# Side-chain choices in a minibinder for a putative pre-16S rRNA nuclease

Our target was a putative pre-16S rRNA nuclease from Burkholderiales. Its binding site combined strands, loops and helical surface, mixing hydrophobic side chains with polar and acidic ones.

The target sequence: MPNEDSNPITIVLGFDYGTKRIGVAVGNSLTGSAQAMSVIHNTNSEQALQKIKELISEWQPNCLVVGLPMHPDGAEHGMTKRSRSFGQELTKQFGKPVHFVDERYSSVLLEQDTQYQGSVDSHAAGLLLEQFFREHGQSLNE

The starting binder, whose 78 residues met the site through helices 2 and 3: SEPERQAAEADRRMREAVETEPSKEAARRALRNILGEHLRRFLRRYRGIEGTPLYERMMRAYLLRLWDILAKYLRQLQ

In silico complex, binder last:
């Protein structure tokens, strides 16, 4: 497998899904760090998917991450279902594994972030990626 | 600084990959390999100070620079 020849770096795209906007970030498994990247306008879902296709072609990510918003007690709500459906559509359209991240466990400092440039949505996507790496990165640090 | 020198080297190496690799796919693989090599060098050089404020600022600045360089060359390959 050419993309696995010498302990290759894993590149992951993360998405903070919303009905109007989708925040996007890129990250890597080696440092567990993410960079907020862009926001995709989601008022036309076909155009949004086309932009995501372009990002996937550009970055060649190994997998994708989508946040799941939840009520504080863990109950699901309408945005939970929409976010899950979004992730399932990404797998269907692009053939990439999608991992879901429970947003209750992302950094509670999102609303207090002082380093943010661009939109809150793309920064939130970055925090979701960093959570993903924390939850899956233990085997990478051995 | 050392991270600035490493970023400049990464830029040069990625440019060479785009100019010399036989296909766009081969060039993209080379870009990812170069990124990984430079990140591994950073981790080795600064082992022992992970988590300090100085380390965090250096890592963020370095990674931001490397992502900008990588994005530049990935766009050229489109």

All the structures and outcomes I describe were computed, and none was verified by measurement. Each candidate was made from the best design so far, which I call the reference, and compared with it.

## 1. Arg32Gln and Trp67Ser

Together, Arg32Gln and Trp67Ser weakened predicted binding. The binder's Arg32 had rested against target Ile9 and Ile11 and hydrogen-bonded to Asn62 and the Gln60 backbone. Its Trp67 had covered target Val26, Gly27, Asn28 and Trp59. The smaller replacements presumably gave up contacts, but the candidate could not be placed reliably, and neither mutation could be blamed alone.

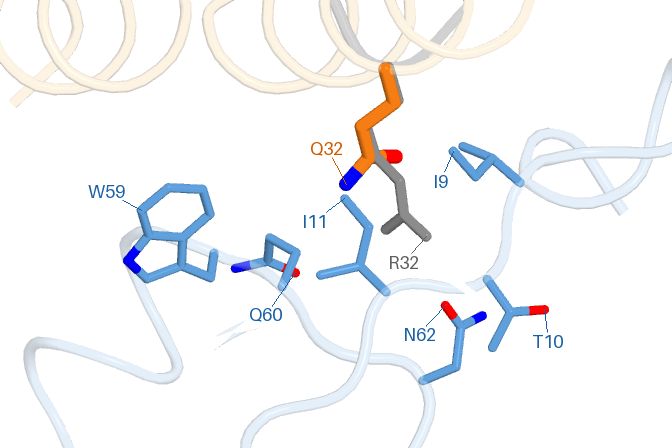
Arg32Gln overlaid on the reference pose, with the old side chain gray, the new one orange, and target residues including Ile9, Ile11, Gln60 and Asn62 blue. Here and below, any dashes link polar atoms that lie close in one sampled model; a bond that most other predictions lack is treated as absent in the text.

## 2. Leu64Lys

For Leu64Lys, the computed call was unfavorable. The binder's Leu64, on helix 3, had leaned against target Gln35. No dependable pose emerged for lysine, but a flexible, charged side chain may have made that contact less comfortably in this background.

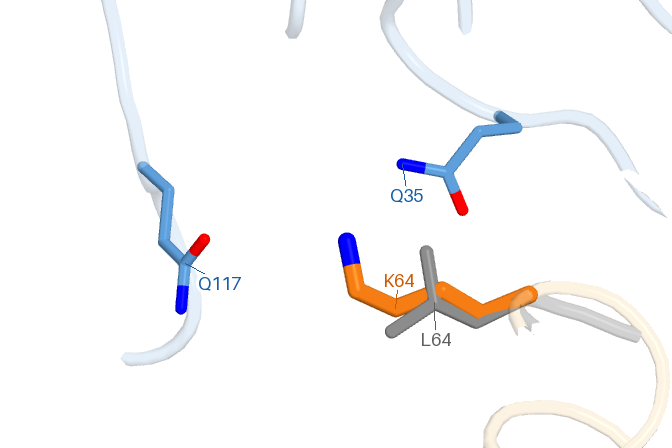
Leu64Lys overlaid on the reference pose, beside target Gln35 and Gln117.

## 3. Leu70Lys and Leu74Tyr

The predicted verdict on Leu70Lys with Leu74Tyr was much worse binding. Binder Leu70 had grazed target Trp59, while binder Leu74 had lain against target Glu58 and Trp59. Either added charge or added bulk might have disturbed the fit around that tryptophan, though the new arrangement was uncertain.

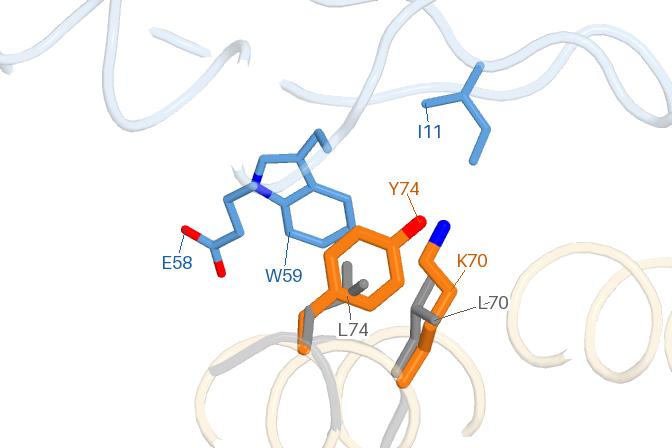
Leu70Lys and Leu74Tyr overlaid on the reference pose, near target Ile11, Glu58 and Trp59.

## 4. Arg32Ile

With Arg32Ile, modelled affinity was lower than the reference's. Isoleucine might suit the target's hydrophobic Ile9 and Ile11, but its side chain could not replace arginine's hydrogen bonds to target Gln60 and Asn62. Without a trustworthy pose, that explanation remained an inference.

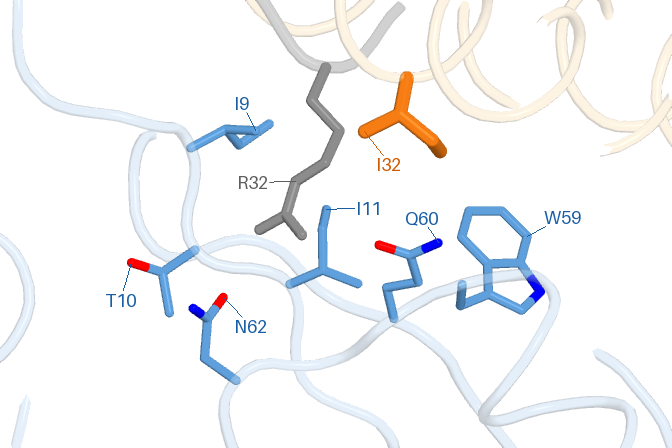
Arg32Ile among target Ile9, Ile11, Gln60 and Asn62.

## 5. Leu63Gln

The Leu63Gln candidate was expected to bind more weakly than the reference. Binder Leu63 had only brushed the polar target residues Asn28, Thr31 and Ser33. Glutamine could in principle hydrogen-bond there, yet it found no convincing placement, so polarity alone was apparently insufficient. The starting design remained our reference.

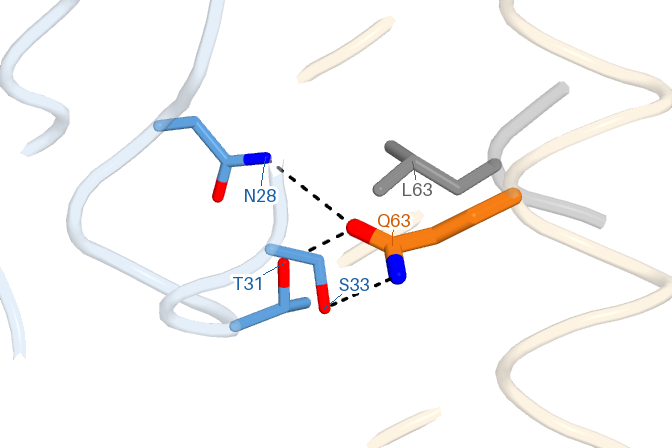
Leu63Gln facing target Asn28, Thr31 and Ser33.

## 6. Trp67Met

Trp67Met improved predicted binding and was carried forward. Methionine kept tryptophan's contacts with target Val26 and Trp59, gave up Gly27 and Asn28, and reached Gln35. Elsewhere, binder Arg60 gained a salt bridge to target Glu130, and binder Gln78 met target Glu58. A slimmer, flexible side chain may have let helix 3 settle better while preserving hydrophobic contact that serine could hardly supply.

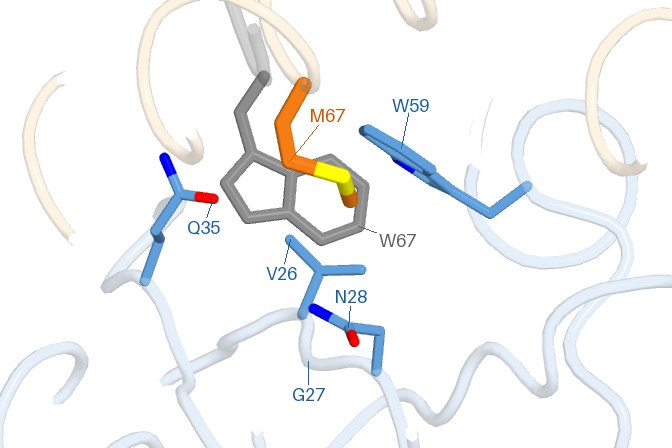
Trp67Met with target Val26, Gly27, Asn28, Gln35 and Trp59.

## 7. Arg32Ile

Arg32Ile was evaluated again, now alongside Met67, and the prediction was strongly unfavorable. In this reference, arginine hydrogen-bonded to target Asn62 and the backbones of Ile9 and Gln60, while lying against Ile9 and Ile11. The candidate's pose was unresolved, but losing those bonds was again a plausible cause.

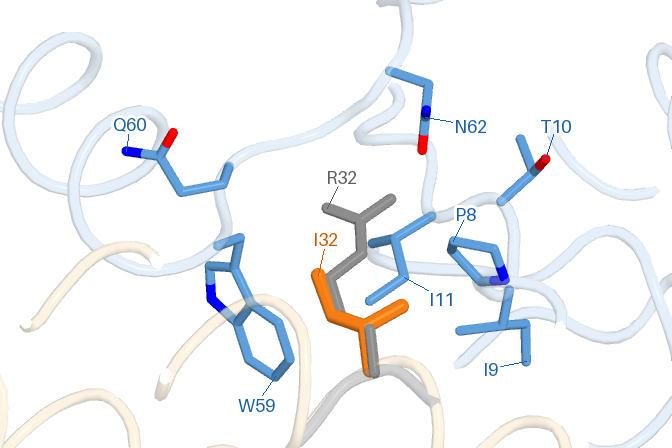
Arg32Ile overlaid on the reference pose, near target Ile9, Ile11, Gln60 and Asn62.

## 8. Arg32Pro and Arg41Glu

For Arg32Pro with Arg41Glu, the verdict was a steep fall in modelled binding, with no reliable pose. Proline removed the same hydrogen-bonding side chain and may also have distorted helix 2. Binder Arg41 had made no consistent target contact, although an effect of its charge reversal could not be excluded.

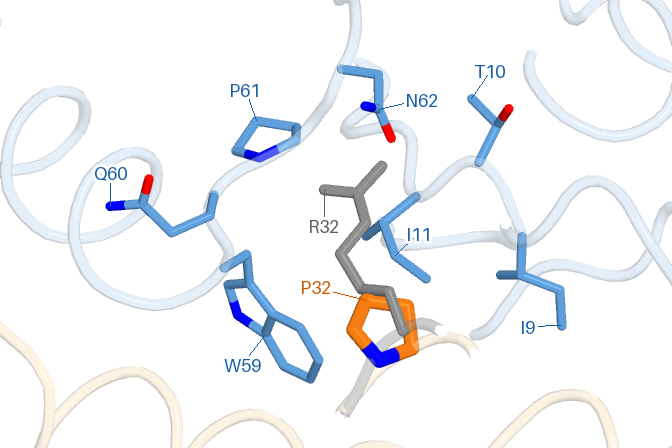
Arg32Pro beside target Ile9, Ile11, Gln60 and Asn62.

## 9. Arg40Leu

Arg40Leu put predicted affinity far below the reference's. Binder Arg40, on helix 2, had rested against target Leu30, a partner that should also suit leucine, so that contact did not explain the result. Length or positive charge may have mattered, but there was no secure pose to check.

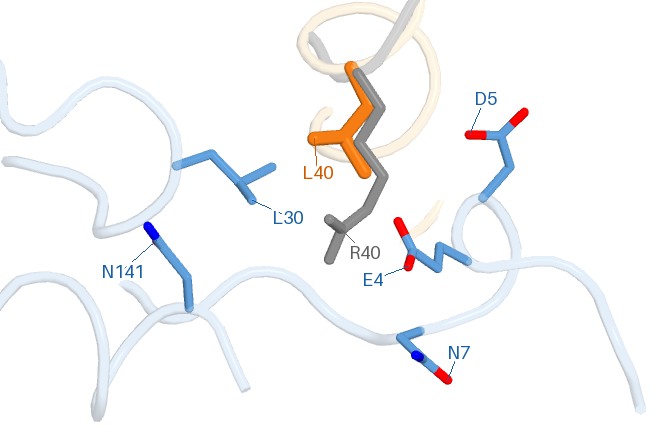
Arg40Leu overlaid on the reference pose, with target Glu4, Asp5, Asn7 and Leu30.

## 10. Leu43Pro

The Leu43Pro candidate was predicted to bind far more weakly than the reference. Binder Leu43 had only skimmed target Leu30, so little direct contact was at stake. Proline lacks the backbone hydrogen that helices rely on, and it probably disrupted helix 2, though the complex remained uncertain.

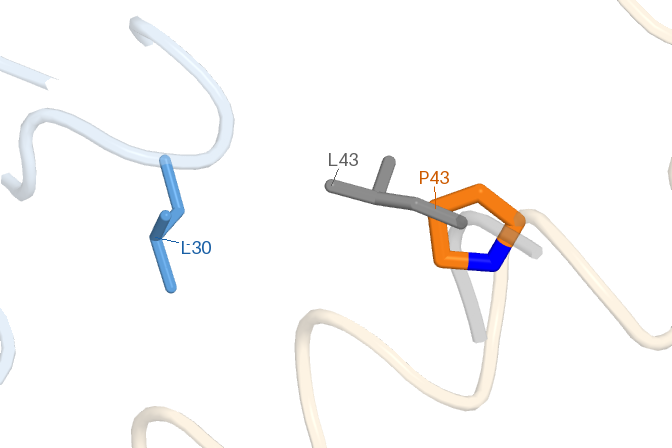
Leu43Pro overlaid on the reference pose, next to target Leu30.

## 11. Arg75Leu

The short version for Arg75Leu was much worse predicted binding. Binder Arg75, late in helix 3, had formed a salt bridge with target Glu58. Uncharged leucine could not keep that pairing, which may explain why the candidate found no settled position.

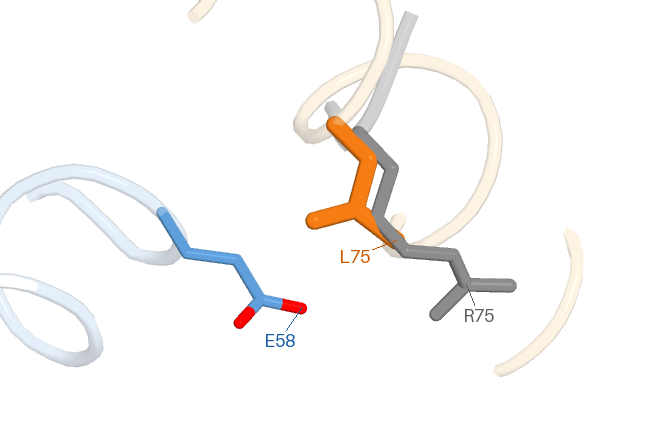
Arg75Leu opposite target Glu58.

## 12. Leu35Phe

Leu35Phe greatly weakened computed binding. Binder Leu35, on helix 2, had nestled against target Ile9. Phenylalanine preserved the hydrophobic character, so I suspect its larger, rigid ring was the difficulty, though no reliable pose confirmed this.

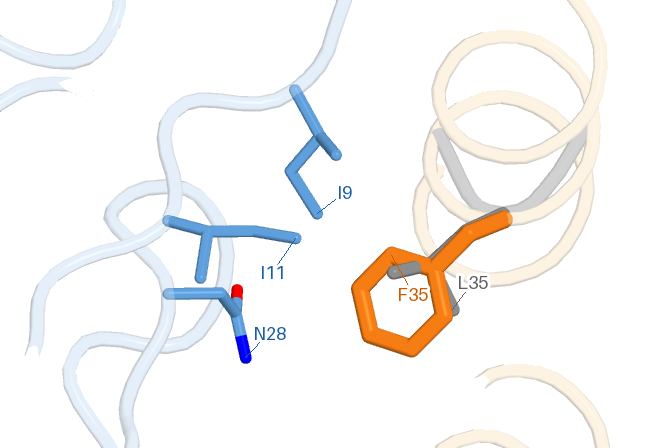
Leu35Phe overlaid on the reference pose, near target Ile9, Ile11 and Asn28.

## 13. Leu74His

On Leu74His, the computed call was strongly unfavorable. Leucine had sat against target Glu58 and Trp59, whereas histidine could not be placed with confidence. Like the earlier pair containing tyrosine, this result was consistent with a preference for an aliphatic side chain over a polar ring.

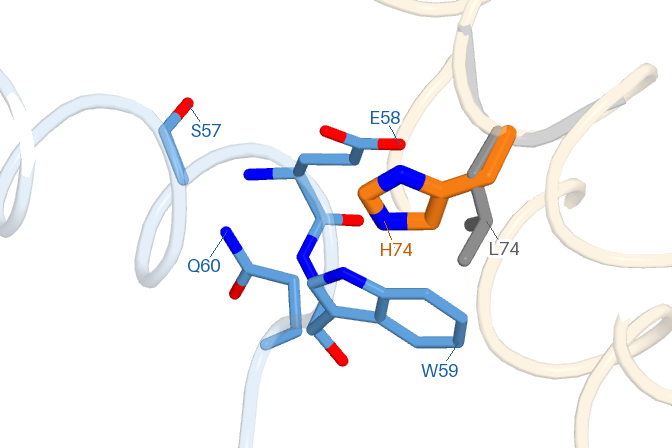
Leu74His overlaid on the reference pose, beside target Glu58 and Trp59.

## 14. Leu63Asp

The verdict on Leu63Asp was greatly improved predicted binding, and it joined Met67 in the reference. Leucine had made only glancing contact with target Asn28, Thr31, Ser33 and Gln35. Aspartate hydrogen-bonded to Asn28 and Thr31 and pressed against the latter. The gain came despite lost contacts between binder Arg28 and target Gln60, and between binder Met67 and target Gln35.

Recall that glutamine had fared worse here. Aspartate's shorter reach and charged oxygens may have suited these hydrogen-bond donors better, although glutamine was tried only before Trp67Met.

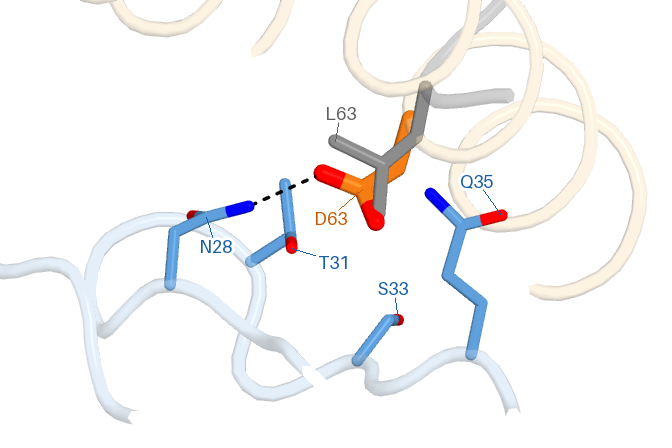
Leu63Asp facing target Asn28, Thr31, Ser33 and Gln35.

## 15. Arg40Lys and Leu64Lys

With Arg40Lys and Leu64Lys, modelled affinity was higher than the reference's, and both mutations were kept. Binder Lys40 stayed against target Leu30 but lost the hydrogen bond that arginine had made in this reference to the target's Asn7 backbone. Binder Lys64 touched target Gln35 more lightly than leucine had.

Those contacts did not explain the gain. Lysine did retain the charge that Arg40Leu had removed. Leu64Lys alone had fared worse, but in a different background, so neither mutation could take the credit.

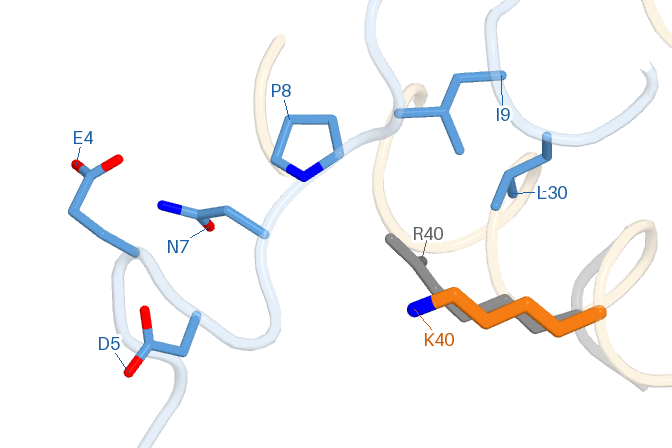
Arg40Lys with target Glu4, Asp5, Asn7 and Leu30.

## 16. Leu35Phe

In this background, the Leu35Phe candidate was expected to bind more weakly than the reference, which stayed unchanged. Phenylalanine kept leucine's contact with target Ile9 and added Asn28, while binder Lys64 and Met67 both settled against target Gln35. The added contacts left the decline unexplained, though the ring may have crowded the interface.

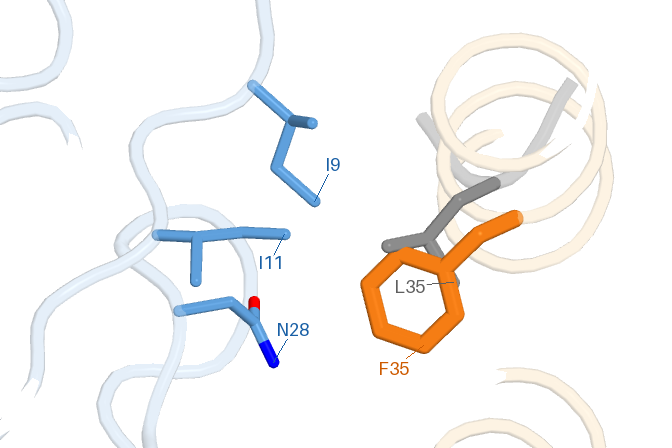
Leu35Phe beside target Ile9, Ile11 and Asn28.

## What this target wants from a binder

The best design was candidate 15, carrying Arg40Lys, Leu63Asp, Leu64Lys and Trp67Met. It was predicted to bind far better than the start, and its interface was modelled with confidence.

Its sequence: SEPERQAAEADRRMREAVETEPSKEAARRALRNILGEHLKRFLRRYRGIEGTPLYERMMRAYDKRLMDILAKYLRQLQ

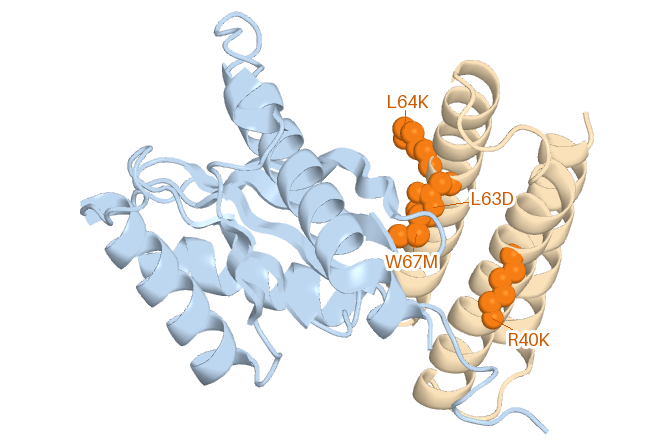
The final complex, with the target pale blue, the binder pale orange, and side chains differing from the start as orange spheres.

So what did the predictions favor? On binder helix 2, they favored Arg32, touching target Ile11 and hydrogen-bonding to the Gln60 backbone, and Leu35 against target Ile9. A long, positive side chain suited binder position 40, beside target Leu30. Binder Leu39, Leu43 and Met59 added hydrophobic cover around target Leu30 and Thr31, though positions 39 and 59 were never varied.

On helix 3, they favored Asp63 for hydrogen bonds to target Asn28 and Thr31, flexible Met67 against target Val26 and Trp59, and aliphatic Leu74, which joined binder Leu70 and Ala71 around that tryptophan. Binder Arg60 and Arg75 paired with target Glu130 and Glu58, respectively. The evidence for binder Lys64 was mixed.

Finally, the predictions argued against proline in binder helix 2, rings at positions 35 and 74, leucine at 40 or 75, and giving up Arg32.